The target is a phage gp6-like head-tail connector protein from Rhizobiaceae, possibly a single domain of it.

Target sequence: MDQTRRFDDLDGGEAAGTARLNLEARMTVLEIVSITSLAMALDTSENANVDHAKGIASLILDTVHHRCRELGMTDEGSQSAHRYADELLSTALLSLYPNG

Its site is a largely nonpolar, helical surface, which a 93-residue minibinder faces with its second and third helices.

Starting binder: SKKLAKELLEFIAKLKTLSDKFVAEAKEKKKTSPDKAKYDEIIEMLGRMYGLLVAFQDVLENNDDISEKNLKFFLIVITGIKDVIIDIGKLVN

Folding the sequences together gives this model.
Amino acid sequence: MDQTRRFDDLDGGEAAGTARLNLEARMTVLEIVSITSLAMALDTSENANVDHAKGIASLILDTVHHRCRELGMTDEGSQSAHRYADELLSTALLSLYPNG
Amino acid sequence: SKKLAKELLEFIAKLKTLSDKFVAEAKEKKKTSPDKAKYDEIIEMLGRMYGLLVAFQDVLENNDDISEKNLKFFLIVITGIKDVIIDIGKLVN
């Protein structure tokens, strides 16, 4: 049995393979962001400013990059994960800090 | 803030129910599928998202002093989890 072939099967059902790569990228990002958001919520330190939030967002993006490499993602998968994380974090920053 | 936390818990409960529905559907389709590995992957992906929902639920149930900014961030992340659960469900059907 070769489990790695099922994640590398780009010839069988291109649309299904792309959808699965997109889902893996999004799940990876959501796992990292979820853990980080839960940890931030339990931290009693006051850190409610946009510069601190941007620093956290940058750390999350770096973590996503390193995790994608650890998982052996293709360049396309890693780029998809980064783009999704950037969109999610940008949405959060605009919602929490609309003026800044 | 207690209102938003309650709304998040209700949202999480609905998403856990949706995930359970898709797991049940995937298990049923697996019985007659020539591609059983497909449905095992779907169930595994749903389990990963379900685990995140449980973690949010646990923190919300055990901490009544989470800031409104953090609760709003939770909502954004949980909405992303919802979108992924829905898209995984499309693979079942």
């Amino acid at each position: 049995m070769d489990q790695t072939r099922r994640f590398d099967d780009l010839d069988g059902g291109e649309a299904a393979g792309t959808a699965r790569l997109n889902l893996e990228a999004r799940m990876t990002v959501l796992e990292i962001v979820s853990i980080t958001s839960l940890a931030m919520a339990l931290d009693t330190s006051e850190n409610a400013n946009v510069d601190h939030a941007k620093g956290i967002a940058s750390l999350i993006l770096d973590t996503v990059h390193h995790r994608c490499r650890e998982l052996g993602m293709t360049d396309e998968g890693s780029q998809s994960a980064h783009r999704y994380a950037d969109e999610l974090l940008s949405t959060a920053l605009l919602s929490l800090y609309p003026n800044g | 803030s207690k209102k938003l936390a309650k709304e998040l818990l209700e949202f999480i409960a609905k998403l856990k129910t949706l995930s359970d529905k898709f797991v049940a559907e995937a298990k049923e389709k697996k019985k007659t599928s020539p591609d059983k590995a497909k449905y095992d992957e779907i169930i595994e992906m749903l389990g990963r998202m379900y685990g995140l929902l449980v973690a949010f639920q646990d923190v919300l149930e055990n901490n009544d002093d989470i800031s409104e900014k953090n609760l709003k961030f939770f909502l954004i992340v949980i909405t992303g989890i919802k979108d992924v659960i829905i898209d995984i469900g499309k693979l079942v059907n």

On the target, L23, M27, L30, V33, L38, A92 and L96 offer hydrophobic packing, while R20, E24, R26 and E31 supply charges. All structures and binding outcomes here come from computation, not from experiment. Each round mutates the best binder so far, called the parent.

## Round 1

Q: What do M49I, N70D and F73Y do? Binder M49 rests on target M27, N70 on target A41, and F73 on target V33, S37 and A92.

A: Predicted binding is essentially unchanged, and the parent stays. All three replacements keep the same partners, which suggests that similar size is enough to preserve this packing.

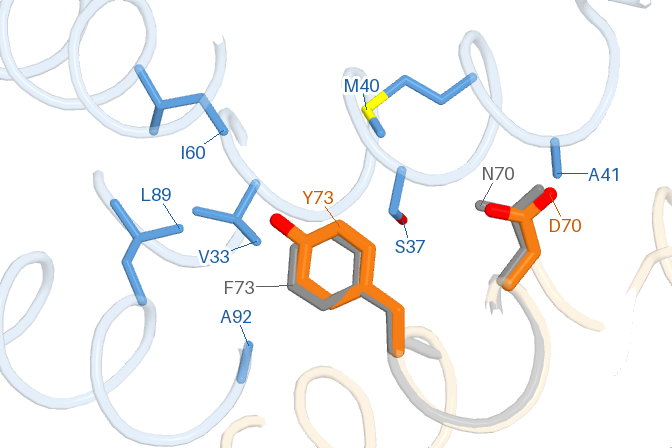
F73Y and N70D near target V33, S37, A41 and A92, with old side chains gray, new ones orange and target residues blue. Dashes in these pictures mark polar contacts in a single prediction; the description keeps to bonds found in a majority of the models.

## Round 2

Q: Binder M45 touches target M27, and L52 lies against target L30, E31 and S34. How do M45E and L52I fare?

A: They tie with the parent in the prediction and are dropped. E45 forms a salt bridge with target R20 but sits near the like-charged E24, while I52 keeps only target E31. Gains and losses may cancel.

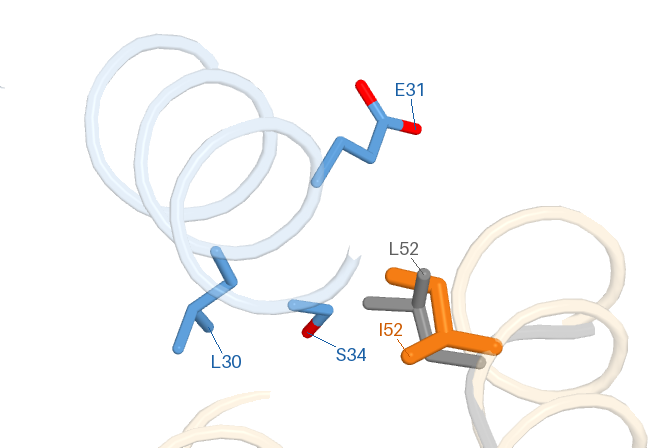
L52I beside target L30, E31 and S34.

## Round 3

Q: What follows from G47D, K69I and G80P? Binder G47 has no steady target contact, and G80 grazes target L30 and Y84. K69 leans on target L96 and Y97, hydrogen-bonding to the L96 backbone.

A: Predicted binding is improved, and all three are carried forward. D47 makes no lasting contact, I69 keeps target L96 without the hydrogen bond, and P80 meets target L30. Binder F73 and I76 also reach target L96, though I76 leaves L88. Added nonpolar packing may help, but no single mutation can be credited.

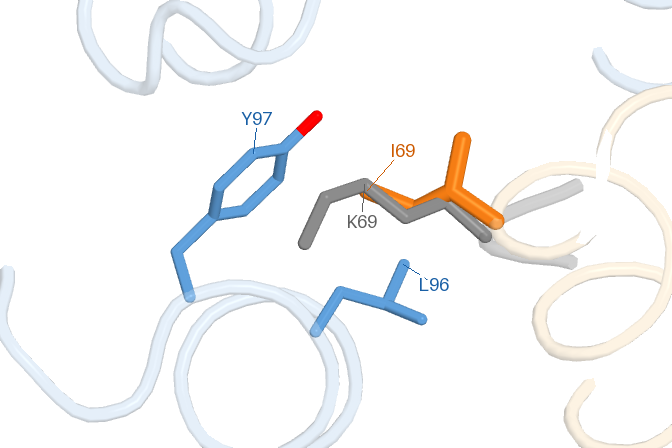
K69I beside target L96 and Y97.

## Round 4

Q: Binder F56 sits against target S34 and L38. What does F56W do?

A: It underperforms in silico and is discarded. W56 touches the same pair, but binder V77 loses target S34. The larger ring probably disturbs neighboring packing without finding a new partner.

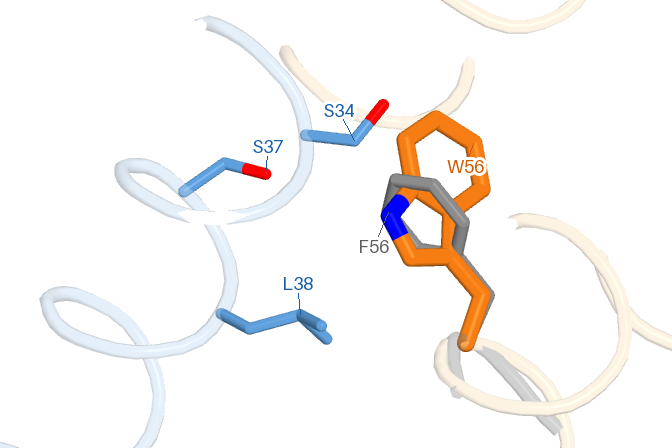
F56W with target S34, S37 and L38.

## Round 5

Q: How about N70T, I76L and P80V? In the parent, N70 contacts target A41, I76 target A92 and L96, and P80 target L30.

A: This variant comes out far behind in the prediction, so the parent stands. T70 and V80 keep their partners, L76 trades target L96 for L88, and binder V77 loses target S34. Helix 3 may sit less well, but these modest changes hardly explain so large a drop.

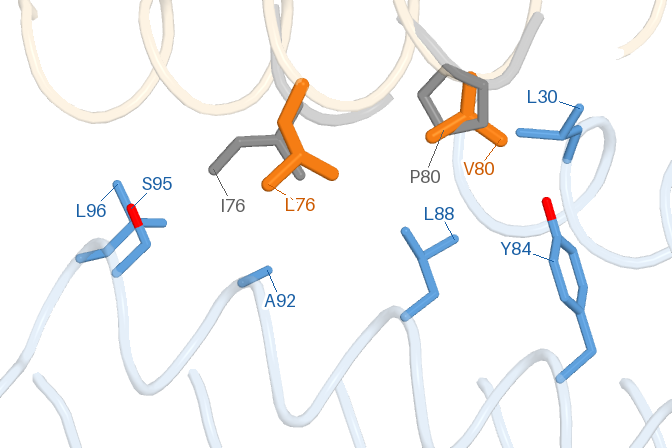
I76L and P80V near target L30, L88, A92 and L96.

## Round 6

Q: Binder K72, on helix 3, lies along target L96. What is the effect of K72D?

A: Predicted binding is reduced, and lysine is retained. D72 scarcely reaches target L96, and binder F73 loses that contact too. Lysine's long carbon chain likely covers the leucine in a way that short, charged aspartate cannot.

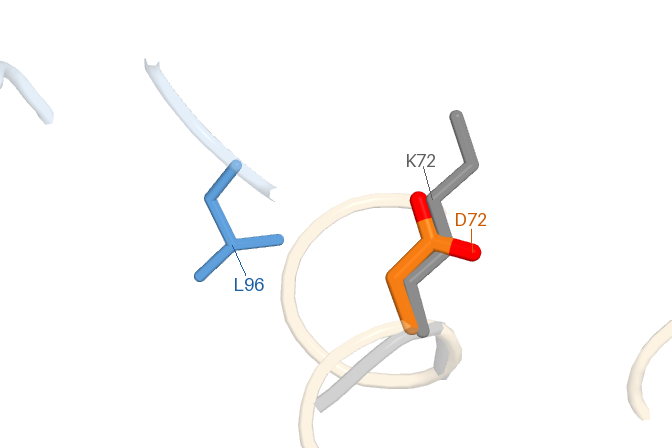
K72D beside target L96.

## Round 7

Q: What happens with L52N, F56H and V84W? Binder L52 meets target L30, E31 and S34, F56 meets target S34 and L38, and V84 meets target R26.

A: The trio is inferior by the score and is set aside. N52 gives up target L30 and hydrogen-bonds to S34, while H56 keeps both partners. W84 spreads over target L23, R26, M27 and L30, hydrogen-bonding to the L23 backbone, and binder R48 loses its salt bridge to target E24. Burying polar asparagine or fitting in tryptophan may cost more than the new contacts return.

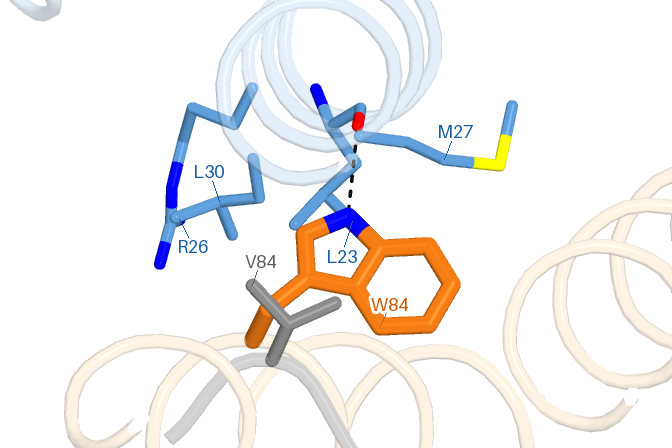
V84W among target L23, R26, M27 and L30.

## Round 8

Q: Binder R48 pairs with target E24 and E31 and touches M27. N70 rests on target A41, and V77 on target V33 and S34. What comes of R48M, N70D and V77L?

A: The prediction is about level, so none is kept. M48 lies against target M27 and E31 without salt bridges, D70 stays on target A41, and L77 contacts target V33 and L88. Those bridges seem dispensable here, unless the new packing offsets their loss.

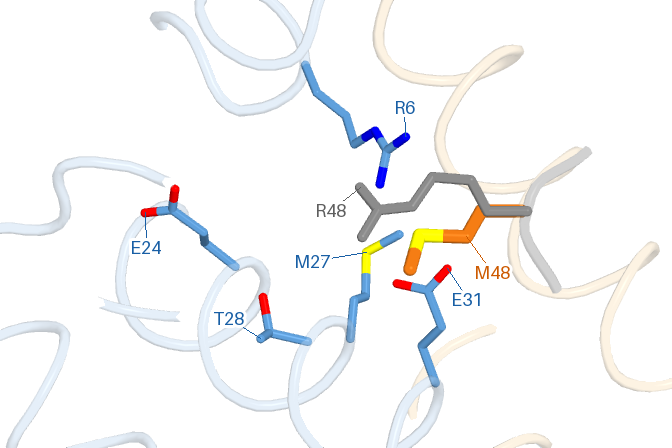
R48M near target E24, M27 and E31.

## Round 9

Q: Binder I43, on helix 2, makes no steady contact with the target. What does I43M do?

A: It outperforms the parent in silico and takes its place. M43 has no steady contact either, and binder E41 loses its salt bridge to target R20. The contacts do not explain the gain, which might arise within the binder's own fold.

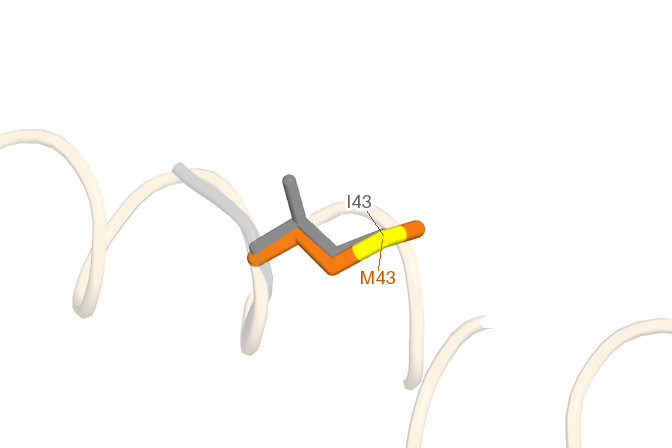
I43M, with no target residue close enough to draw.

## Round 10

Q: How do I69K and F73L compare with the parent? Binder I69 now only brushes target L96 and Y97, while F73 presses on target S37, A92 and L96.

A: The pair comes out behind in the prediction and is dropped. K69 regains its backbone hydrogen bond to target L96, and L73 swaps target A92 for M40. Binder K72 and I76 both lose target L96. Leucine may fill this patch less well than an aromatic ring, though the two mutations cannot be separated.

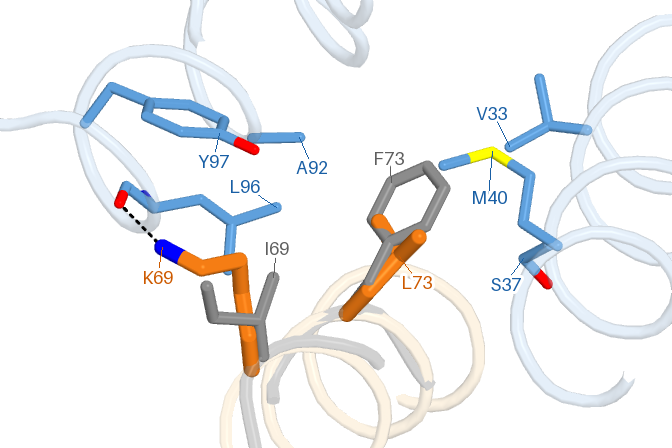
F73L and I69K near target S37, M40, A92, L96 and Y97.

## Round 11

Q: What about F22Y, on binder helix 1, where F22 has no lasting target contact?

A: Predicted binding is reduced, and the parent remains. Y22 also stays clear of the target, so the contacts offer no explanation. Its hydroxyl may be poorly accommodated inside the binder.

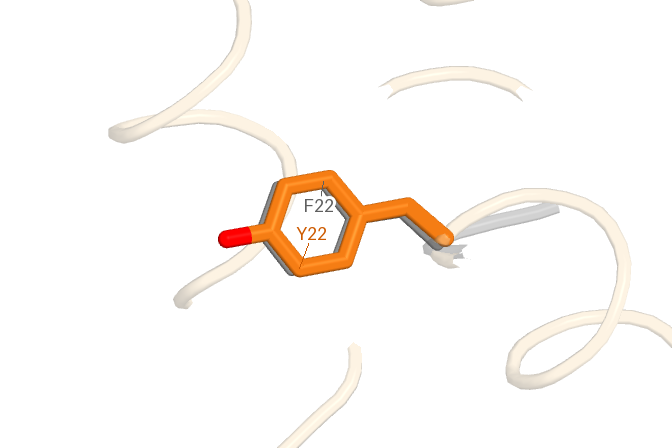
F22Y, with no target residue near enough to show.

## Round 12

Q: Binder F56 still contacts target S34 and L38. What does F56H do alone?

A: The result is on a par with the parent in silico, and it is not adopted. H56 keeps both partners, binder I66 reaches target A41, and N70 hydrogen-bonds to the backbone of target M40. A smaller, more polar ring appears tolerable where bulky tryptophan is not.

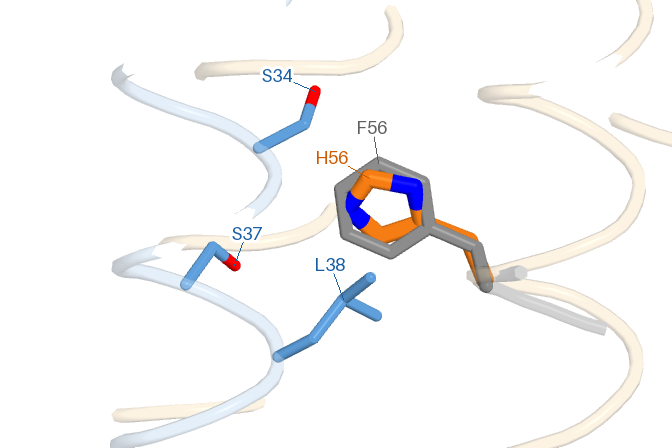
F56H with target S34, S37 and L38.

## Round 13

Q: What if P34D accompanies F56H? Binder P34, on helix 2, has no steady target contact, and F56 lies on target S34 and L38.

A: The pair is superior by the score and becomes the parent. The binder shifts: D34 forms a salt bridge with target R20, and H56 moves onto target L42. Binder K38 settles on target L23 and M27, despite the like-charged R20 nearby, while M45 leaves target R20 and M27. Since F56H alone is neutral, P34D probably drives the gain by anchoring the new pose, though it may need the histidine.

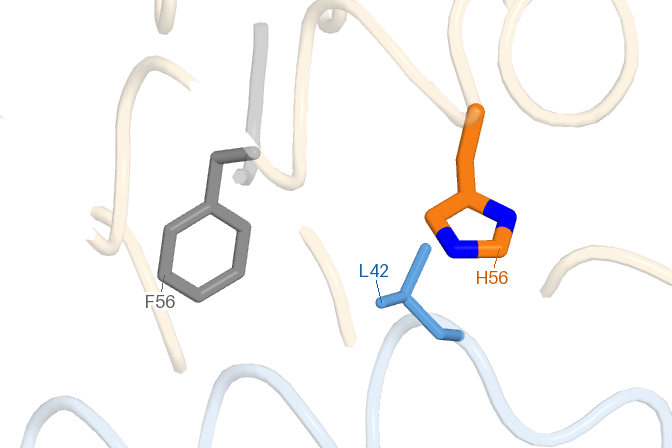
F56H near target L42, with the old binder laid onto the new pose.

## Round 14

Q: Binder S67, in a loop, grazes target A48. L71 touches target A41, and I76 target A92 and L96. What do S67D, L71V and I76Y bring?

A: Predicted binding is sharply reduced, and all three are discarded. D67 still only grazes target A48, and the shorter V71 loses target A41. Y76 keeps target A92 and hydrogen-bonds to S95 but leaves L96. Binder D34 also loses its bridge to target R20. A new hydrogen bond seems a poor exchange for that packing and charge pair.

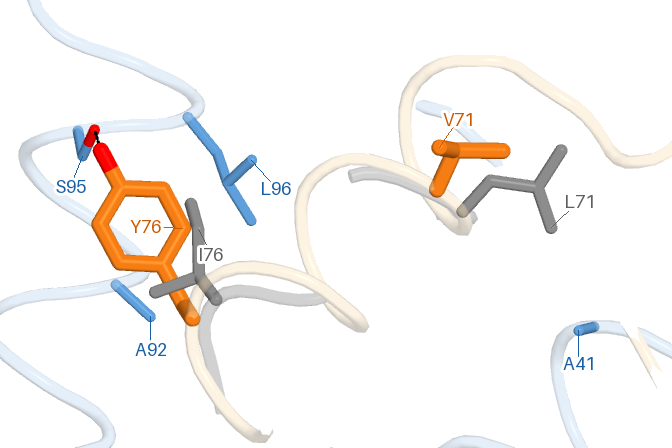
I76Y and L71V near target A41, A92, S95 and L96.

## Round 15

Q: What is the result of D34W with F74T? Binder D34 pairs with target R20, and F74 covers target S34, S37 and L38.

A: The variant underperforms badly in silico, leaving the parent in place. The model cannot position the binder reliably, so no new contacts can be described. Removing a charge pair and a large nonpolar ring together plausibly takes away two anchors.

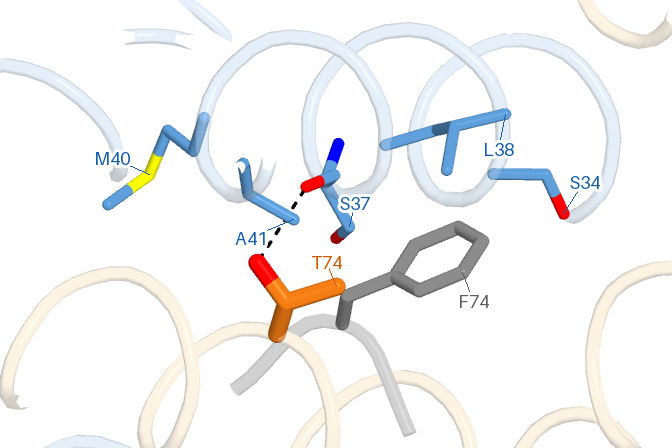
F74T with target S34, S37, L38, M40 and A41.

## Round 16

Q: Binder M45 now rests on target L30 and E31, and F74 on target S34, S37 and L38. How do M45S and F74Y fare?

A: They are far inferior by the score and are not kept. The pose moves, S45 only skims target M27, and binder D34 parts from target R20. Y74 retains its three partners. Serine may be too small to replace methionine, or tyrosine's hydroxyl may be awkward to bury.

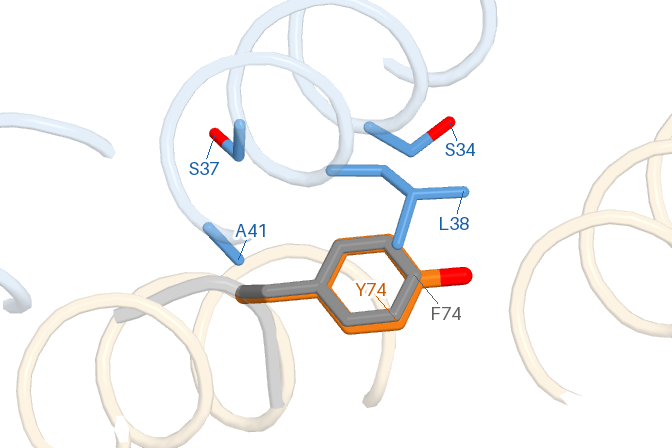
F74Y with target S34, S37, L38 and A41.

## Round 17

Q: What do I69K and F74I do? Binder I69 leans on target L96 and Y97, and F74 on target S34, S37 and L38.

A: They come out far behind in the prediction, and the parent holds. K69 restores the backbone hydrogen bond to target L96, but I74 hardly reaches target S37 and A41. The binder shifts, and its D34 loses target R20. Isoleucine probably cannot fill the ring's space, although I69K may contribute.

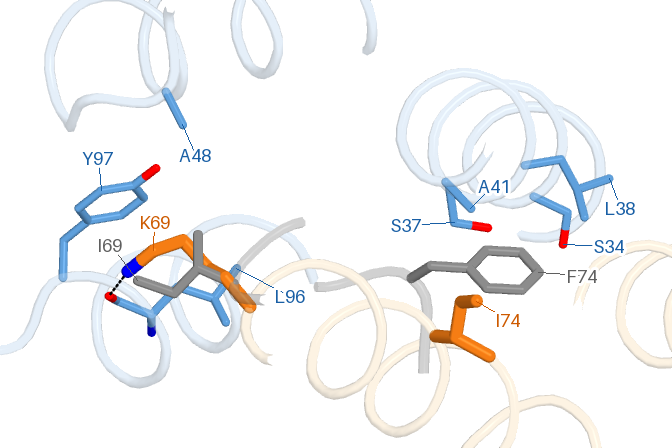
I69K and F74I near target S34, S37, L38, A41, L96 and Y97.

## The resulting design

The best design overall comes from round 13 and carries P34D, I43M, G47D, F56H, K69I and G80P. Its modelled interface is confident, and it is far ahead of the starting binder in the prediction.

Final binder: SKKLAKELLEFIAKLKTLSDKFVAEAKEKKKTSDDKAKYDEIMEMLDRMYGLLVAHQDVLENNDDISEINLKFFLIVITPIKDVIIDIGKLVN

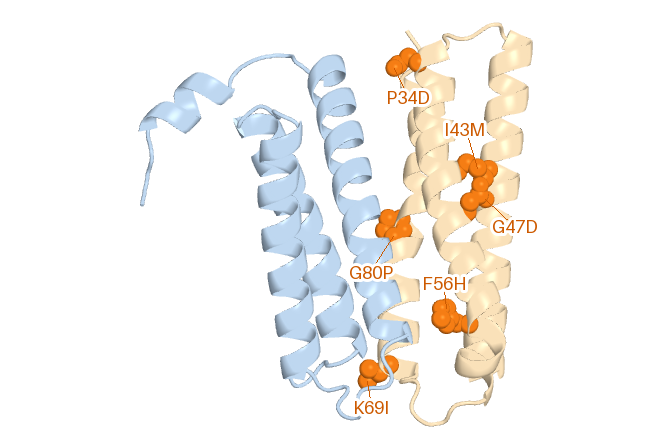
The final complex, with the target pale blue, the binder pale orange and side chains that differ from the start as orange spheres.

Q: What does this target want from a binder?

A: The predictions favor a hydrophobic face with charge pairs toward one end. On binder helix 3, F73 covers target S37, M40, L89, A92, L93 and L96, and tyrosine seems tolerated there in the starting pose. F74 covers target S34, S37 and L38. Every variant replacing it falls far behind in silico, though each carries a second mutation. Around target L96, the model prefers side chains with ample carbon surface: binder I69, K72 and I76.

On binder helix 2, the predictions favor an acid at 34 facing target R20, nonpolar residues such as M45, M49 and L52 along target L30 to L38, and a modest ring at 56. Binder R48 and D87 add salt bridges to target E31 and R26. Away from the interface, binder M43 and F22 are preferred, for reasons the contacts leave open.

The modelled results argue against tryptophan at binder position 56, aspartate at 72 and tyrosine at 22, and, less directly, against trading nonpolar packing for an extra hydrogen bond.